# Substitutions in a minibinder against an MBL fold metallo-hydrolase

The target is an MBL fold metallo-hydrolase.

Target sequence: MKITYIHHSAFLVELKTVALLFDYTEGTLPKINDKMPLLVFASHRHGDHFSEKIFGLMKEHEKTRYILSDDISKGRLPAELSSEAVFMKPGEKTGFCIFKEGLSGPVSGDKKGEVKIFTLRSTDEGVAFLVKAEERVIYHGGDLNNWRWEGEPDDWNDRMAQQYSVEVDKLDGMDIDAAFLPLDPRQEKAFCLGFDEFMRKTRVNHVFPMHFWGDFSVIGRLKDLEISAPYRERIVNIREDGECFEIGQEINSYGK

Starting binder: MDVYEITAEFARKKFKGEVSKKALREATKELLKENPKFVNMLENSARHLLKYIIKKEGYEFID

Computed backbone of the complex, before any changes:
Amino acid sequence: MKITYIHHSAFLVELKTVALLFDYTEGTLPKINDKMPLLVFASHRHGDHFSEKIFGLMKEHEKTRYILSDDISKGRLPAELSSEAVFMKPGEKTGFCIFKEGLSGPVSGDKKGEVKIFTLRSTDEGVAFLVKAEERVIYHGGDLNNWRWEGEPDDWNDRMAQQYSVEVDKLDGMDIDAAFLPLDPRQEKAFCLGFDEFMRKTRVNHVFPMHFWGDFSVIGRLKDLEISAPYRERIVNIREDGECFEIGQEINSYGK
Amino acid sequence: MDVYEITAEFARKKFKGEVSKKALREATKELLKENPKFVNMLENSARHLLKYIIKKEGYEFID
């Protein structure tokens, strides 16, 4: 599969039969094969994860469907797109079938080649997305993170950490092919806490840091910490907006 | 203009060298009031973005 880091928390994932676009607001969108269906995800209503410009994508790519967190007001959706969008609450499931001319759904039942979408409750607002397609598992955390802040009340920070742990425990022991996780330098000494907990509870093959405000150096900073030793080889080193990664099965282990 | 750039320009106009916790909290409210692009952003999220940018610009926090 091919993964492009666009900007901030926006990623494009190109599988064999479907493309997934997460939290696109700004930056250059790569050209997508016109024959490939596109699912456009928005994890929550904040302006760094959601822009109404995503609704213009259907003009250039007719095989588009929108998967929106239910915290996004339905009034933001153009009326002509009402049949092309699904609003998802936390803890929900939906699916799509793939055919030559696009996507069919939402559907229920287990069929090979289907795209299955699950939501978790974010600790900020909205949802995180878990997507199963082509026997791959893709996770986009949105703003689901352990948002510990220096200078905020200890009881607030403790509740935040507990709420995060409860949600991540739902994924305990899960195999994930690619995960997109917040790693935010605003959190100072606490910047890695959410990322570290997620990586220790799950089995992620390739993890892409996000939500770092153009400070790509935060990735190397995490890799240099002893805490990251069990998973640092699985952290993708993103160096710039628009960087593209080819992900295969053999990247599971460096030099093996 | 993205949220980071708006916040950085605001910080350069608002602050001169030293920043108190009170000044940061007051400035955050002003930032959110003046900039519609921050609609629905939580105040603590915006405060910590402003704090992060101020530290990168080399200001000193007093408190």
């Amino acid at each position: 599969m091919k993964i492009t880091y666009i900007h901030h928390s926006a990623f494009l994932v190109e599988l064999k039969t479907v493309a997934l676009l997460f939290d696109y607001t700004e930056g250059t969108l790569p050209k997508i094969n016109d024959k490939m269906p596109l699912l456009v995800f928005a994890s929550h209503r904040h302006g760094d994860h959601f822009s109404e410009k995503i609704f213009g994508l259907m003009k250039e790519h007719e095989k588009t469907r929108y998967i929106l967190s239910d915290d996004i007001s339905k009034g933001r959706l153009p009326a002509e797109l009402s049949s092309e969008a699904v609003f998802m609450k936390p803890g929900e499931k939906t699916g799509f079938c793939i055919f030559k001319e696009g996507l069919s759904g939402p559907v229920s039942g287990d069929k090979k080649g289907e795209v299955k979408i699950f939501t978790l409750r974010s600790t900020d607002e909205g949802v995180a997305f878990l997507v199963k397609a082509e026997e791959r598992v893709i996770y986009h955390g949105g703003d689901l993170n352990n948002w510990r802040w220096e200078g905020e009340p200890d009881d607030w920070n403790d509740r935040m950490a507990q709420q995060y742990s409860v949600e991540v425990d739902k994924l305990d022991g899960m195999d994930i092919d690619a995960a997109f996780l917040p790693l935010d330098p605003r959190q100072e000494k606490a910047f890695c806490l959410g990322f570290d907990e997620f990586m220790r509870k799950t089995r992620v093959n390739h993890v892409f840091p996000m939500h770092f405000w153009g400070d790509f150096s935060v990735i190397g900073r995490l890799k240099d910490l002893e805490i990251s030793a069990p998973y640092r080889e699985r952290i993708v080193n993103i160096r710039e907006d628009g960087e593209c990664f080819e992900i295969g099965q053999e990247i599971n282990s460096y030099g093996k | 203009m993205d949220v980071y750039e708006i916040t950085a320009e605001f910080a350069r106009k608002k602050f001169k060298g030293e920043v108190s916790k009170k000044a940061l909290r007051e400035a955050t409210k002003e930032l959110l009031k003046e900039n519609p692009k921050f609609v629905n952003m939580l105040e603590n999220s915006a405060r910590h973005l402003l704090k992060y940018i101020i530290k990168k610009e080399g200001y000193e926090f007093i408190d």

Every structure and outcome here is computed, with each verdict resting on the score of a predicted interface and none on an assay.

## N44R

Q: What does N44R, in helix 3, do to the starting binder?

A: The modelled interface improves, and this mutant becomes the current lead. N44 only grazes target W149, E152 and W156, whereas R44 packs against them and forms a salt bridge with E152. The longer reach probably helps. Elsewhere, binder L42 gains contact with target E125, and binder K51 loses its salt bridge to target E188.

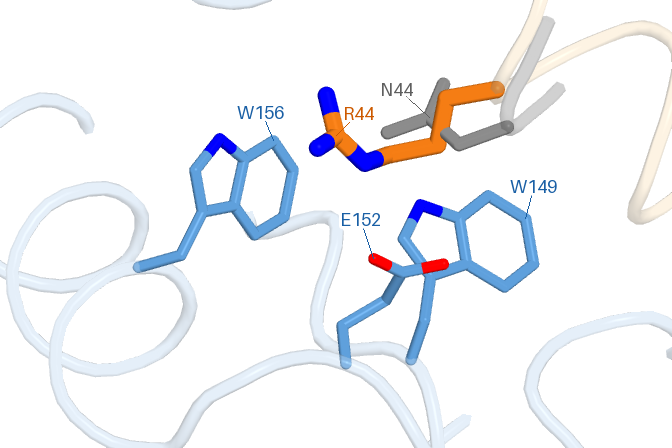
N44R, with the old side chain gray, the new one orange, and target W149, E152 and W156 blue. The close-ups each come from a single predicted structure, whose polar contacts are dashed; some don't hold up in repeat predictions, and the text doesn't count them.

## D2P and L42K

Q: How do the loop substitutions D2P and L42K fare together?

A: They score about level with the current lead, which stays. K42 keeps the leucine's contacts with target H46 and E125, adding a salt bridge and a hydrogen bond to target D124. P2 loses the aspartate's hydrogen bond to target H7 and most of its contact with target E26. Gain and loss may cancel.

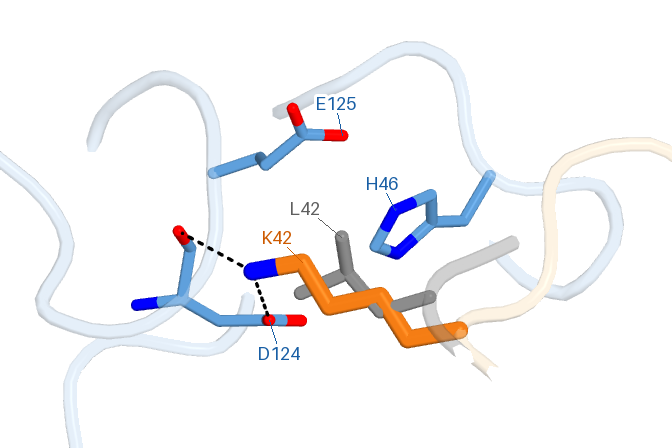
L42K beside target H46, D124 and E125.

## N40L and H48Q

Q: What follows from pairing N40L, in a loop, with H48Q, in helix 3?

A: The pair is predicted to weaken binding greatly and is dropped. L40 keeps a backbone hydrogen bond to target H46 but stops resting on target R45. Q48 still meets target W149, yet lacks the histidine's hydrogen bond to target E152. Either substitution, or both, could be responsible.

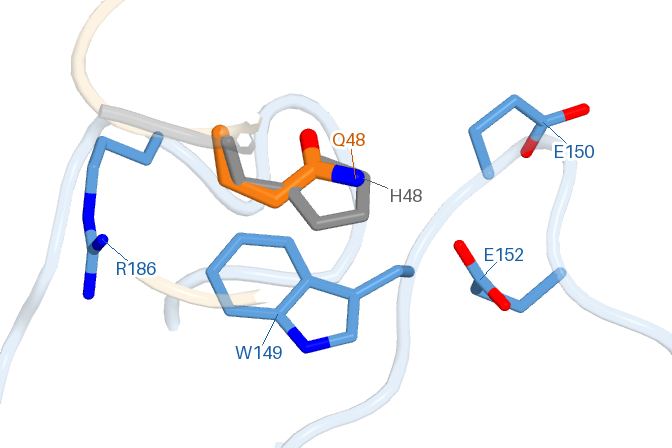
H48Q with target W149, E150, E152 and R186.

## H48W

Q: And H48W on its own?

A: This mutant badly underperforms in silico and is discarded. H48 lies against target W149 while bonding to target E152; with tryptophan, the prediction settles on no reliable placement. The larger ring may not fit the space.

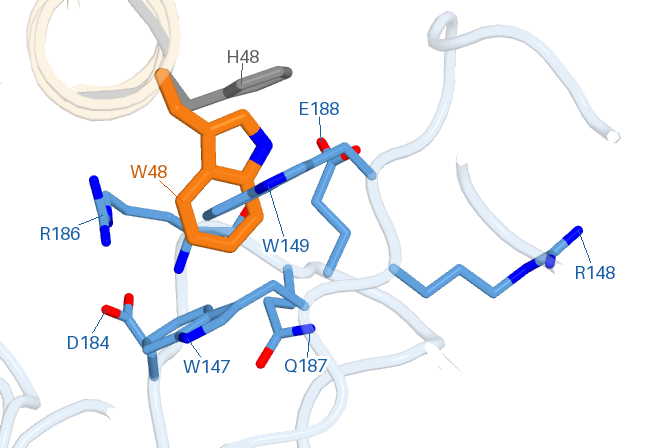
H48W laid onto the earlier pose, near target W147, W149, R186 and E188.

## D2L

Q: What happens with D2L, in the binder's N-terminal loop?

A: It is predicted to destabilize the complex severely, so D2 stays. The mutant has no dependable pose. Leucine could not supply the aspartate's side-chain hydrogen bond to target H7, but the D2P and L42K mutant loses that bond without an overall penalty, so this is at best a partial explanation.

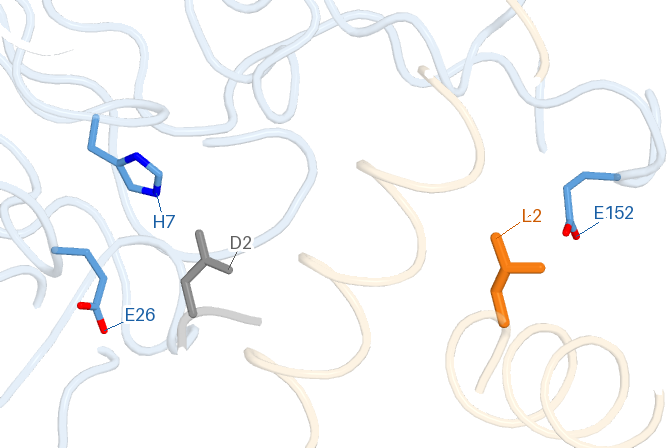
D2L overlaid on the earlier pose, with target H7, E26 and E152.

## K51F

Q: Where does K51F, in helix 3, leave the design?

A: The modelled interface is essentially unchanged, and K51 is retained. In the current lead, the lysine only brushes target E150, and phenylalanine likewise just reaches target E188. The position appears peripheral.

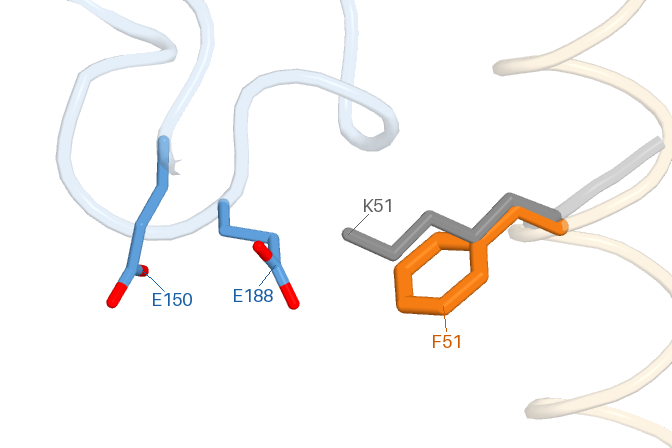
K51F with target E150 and E188.

## K37R and R44W

Q: What comes of combining K37R, in a loop, with R44W?

A: The modelled interface deteriorates sharply, and neither is kept. In the current lead, K37 pairs with target E26 and R44 with target E152, but the mutant cannot be placed with confidence. The bulky tryptophan is a plausible cause, although neither substitution is tested alone.

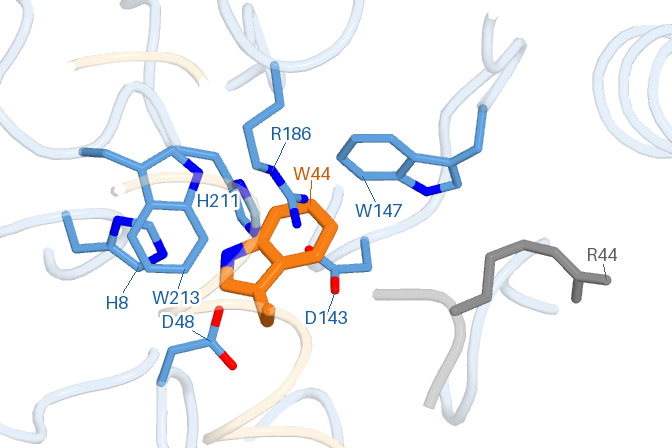
R44W laid onto the earlier pose, with target residues including D48, W147, R186 and W213.

## L49Y

Q: How does helix 3 take L49Y?

A: The mutant is far inferior by the score, so L49 remains. Leucine nestles against target R186 and W213, while tyrosine yields no trustworthy pose. A larger ring with a polar tip may be too much for a site that suits a compact hydrophobic group.

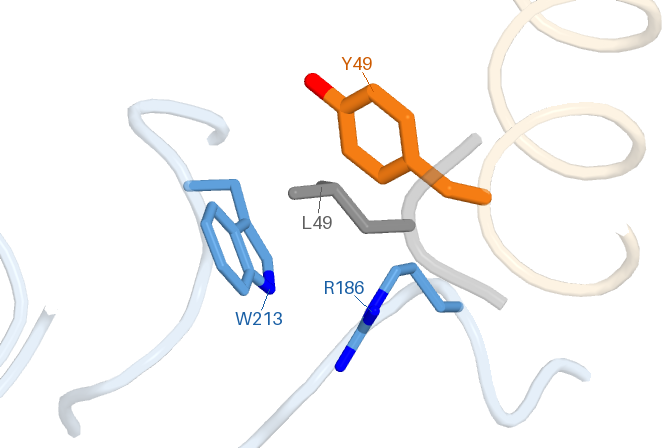
L49Y beside target R186 and W213.

## R44I

Q: What is the effect of R44I, which trades a charge for a branched hydrocarbon?

A: Predicted binding hardly moves, and the current lead stands. I44 gives up the salt bridge but still packs against target W149, E152 and W156. This suggests that covering the patch matters more than pairing with its charge.

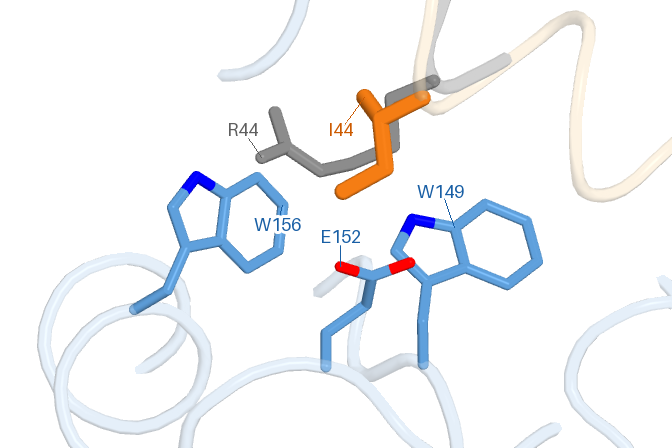
R44I against target W149, E152 and W156.

## L42S and R44I

Q: Suppose R44I comes with the loop substitution L42S?

A: This mutant outperforms the current lead in silico and replaces it. I44 packs as it does alone. S42 gives up the leucine's contacts with target H46 and E125 and finds no steady partner, while binder V3 gains contact with target D48. Since R44I alone is neutral, L42S seems to supply the gain, at least alongside I44. Perhaps a smaller residue lets the loop settle.

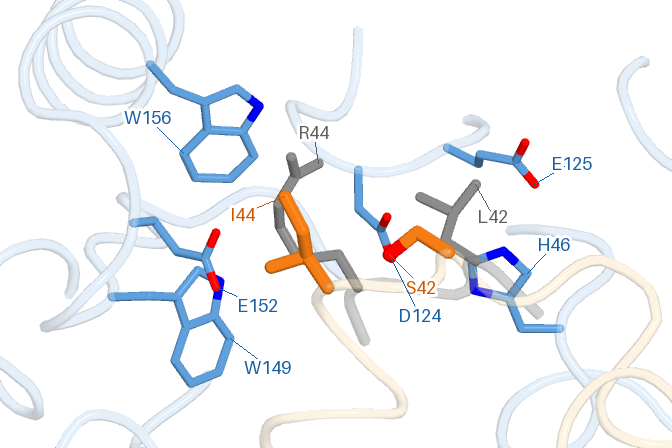
L42S and R44I with target H46, D124, E125, W149, E152 and W156.

## N40A

Q: What does shortening a loop side chain through N40A do?

A: The score shows little difference, and N40 stays. Like asparagine, alanine lies against target R45 and bonds through its backbone to target H46, so the side-chain amide looks dispensable here.

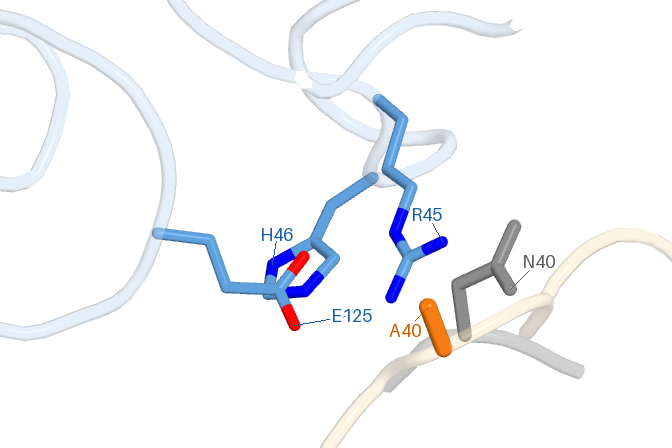
N40A with target R45, H46 and E125.

## Y4K and S20T

Q: How about Y4K in helix 1 together with S20T in a loop?

A: They roughly tie with the current lead in silico and are not adopted. K4 replaces the tyrosine's packing on target W213 with a hydrogen bond to that residue's backbone. Binder position 20 has no lasting contact either way. Binder R25 gains bonds to target G151 and E152, possibly offsetting contacts lost by binder D2 and V3.

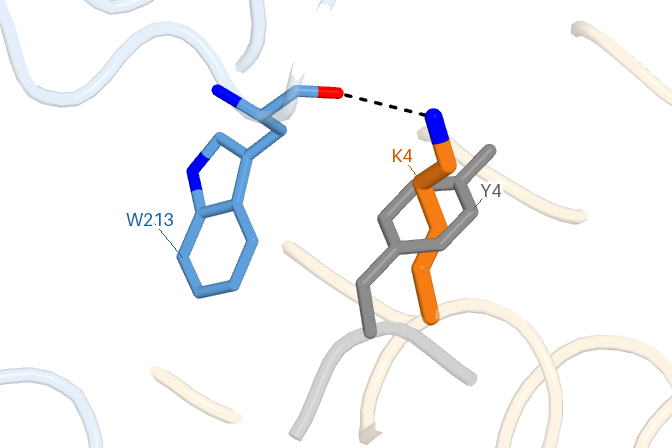
Y4K beside target W213.

## I44Q

Q: What happens when I44Q puts a neutral, polar side chain in helix 3?

A: It is predicted to weaken binding, so I44 stays. Glutamine still meets target W149 and W156 but no longer packs on target E152, and binder D2 and V3 lose contacts too. Like the original asparagine, it seems to cover this patch less fully than isoleucine or arginine.

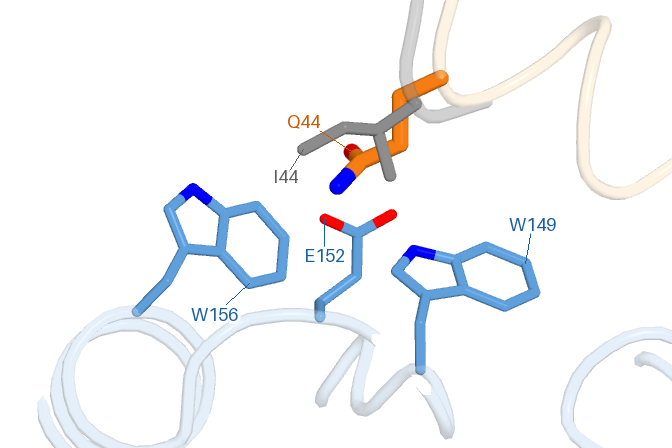
I44Q with target W149, E152 and W156.

## F38P

Q: How does the loop substitution F38P compare?

A: It is predicted to stabilize the complex and joins the current lead. F38 has no steady target contact, and P38 merely skims target G47. Nearby, however, binder V39 gains a backbone-to-backbone hydrogen bond with target G47, and binder N40 trades packing on target R45 for a bond to its backbone. Proline may shape the loop for this pairing, outweighing the lost contacts of binder K37 with target E26 and binder V3 with target W213.

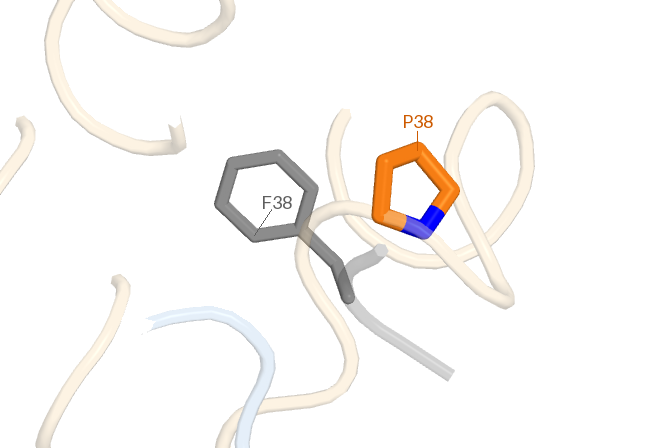
F38P, with the old binder laid onto the new pose and no target residue close enough to draw.

## I44R

Q: With P38 and S42 in place, what does I44R do?

A: The modelled interface holds about steady, and I44 is kept. Arginine packs on target W149, E152 and W156 as isoleucine does, and restores the salt bridge to E152. Again, the charge brings no evident advantage.

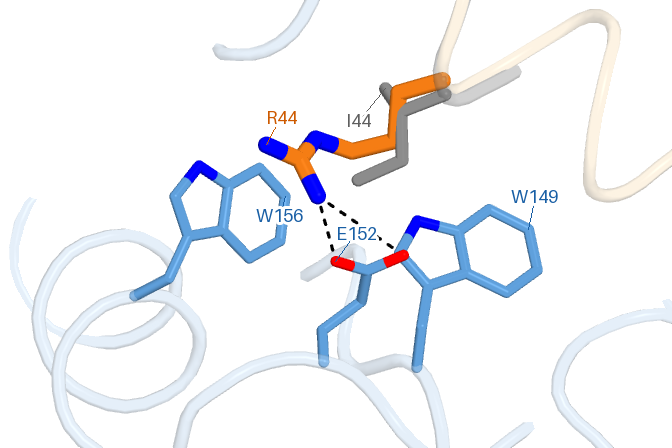
I44R against target W149, E152 and W156.

## The final design and what the target wants

The best design carries F38P, L42S and N44I relative to the start. It is far superior to the start by the score, and its interface is predicted with confidence.

Final binder: MDVYEITAEFARKKFKGEVSKKALREATKELLKENPKPVNMSEISARHLLKYIIKKEGYEFID

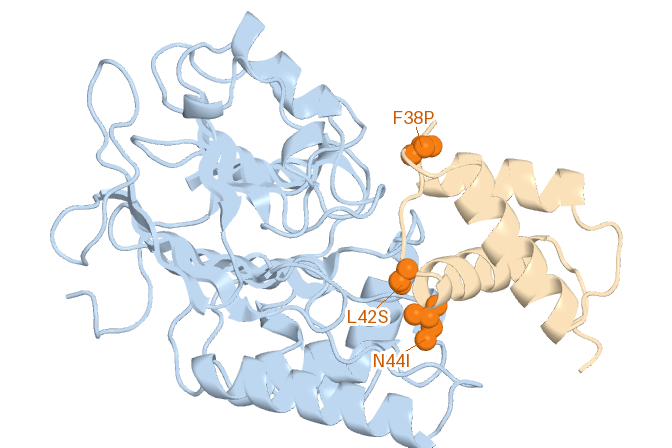
The final complex, with the target pale blue, the binder pale orange, and side chains that differ from the start as orange spheres.

The predictions favor a helix 3 fitted closely to the target's tryptophans. Binder position 44 does best with isoleucine or arginine, spanning target W149, E152 and W156. Histidine is preferred at 48, against target W149 and E152, and leucine at 49, against target R186 and W213. Binder Y52 packs on target P185 and R186, while binder R47 and K55 pair with target E152 and E188, respectively, though these positions are never varied.

In the binder's preceding loop, the predictions favor proline at 38 and serine at 42, with backbone hydrogen bonds along target R45, H46 and G47. Near the N-terminus, binder D2 engages target H7 and E26.

The predictions argue against tryptophan at binder position 48, tyrosine at 49, leucine at 2 and amide side chains at 44, as well as the pairs N40L with H48Q and K37R with R44W. They give little reward for extra salt bridges alone.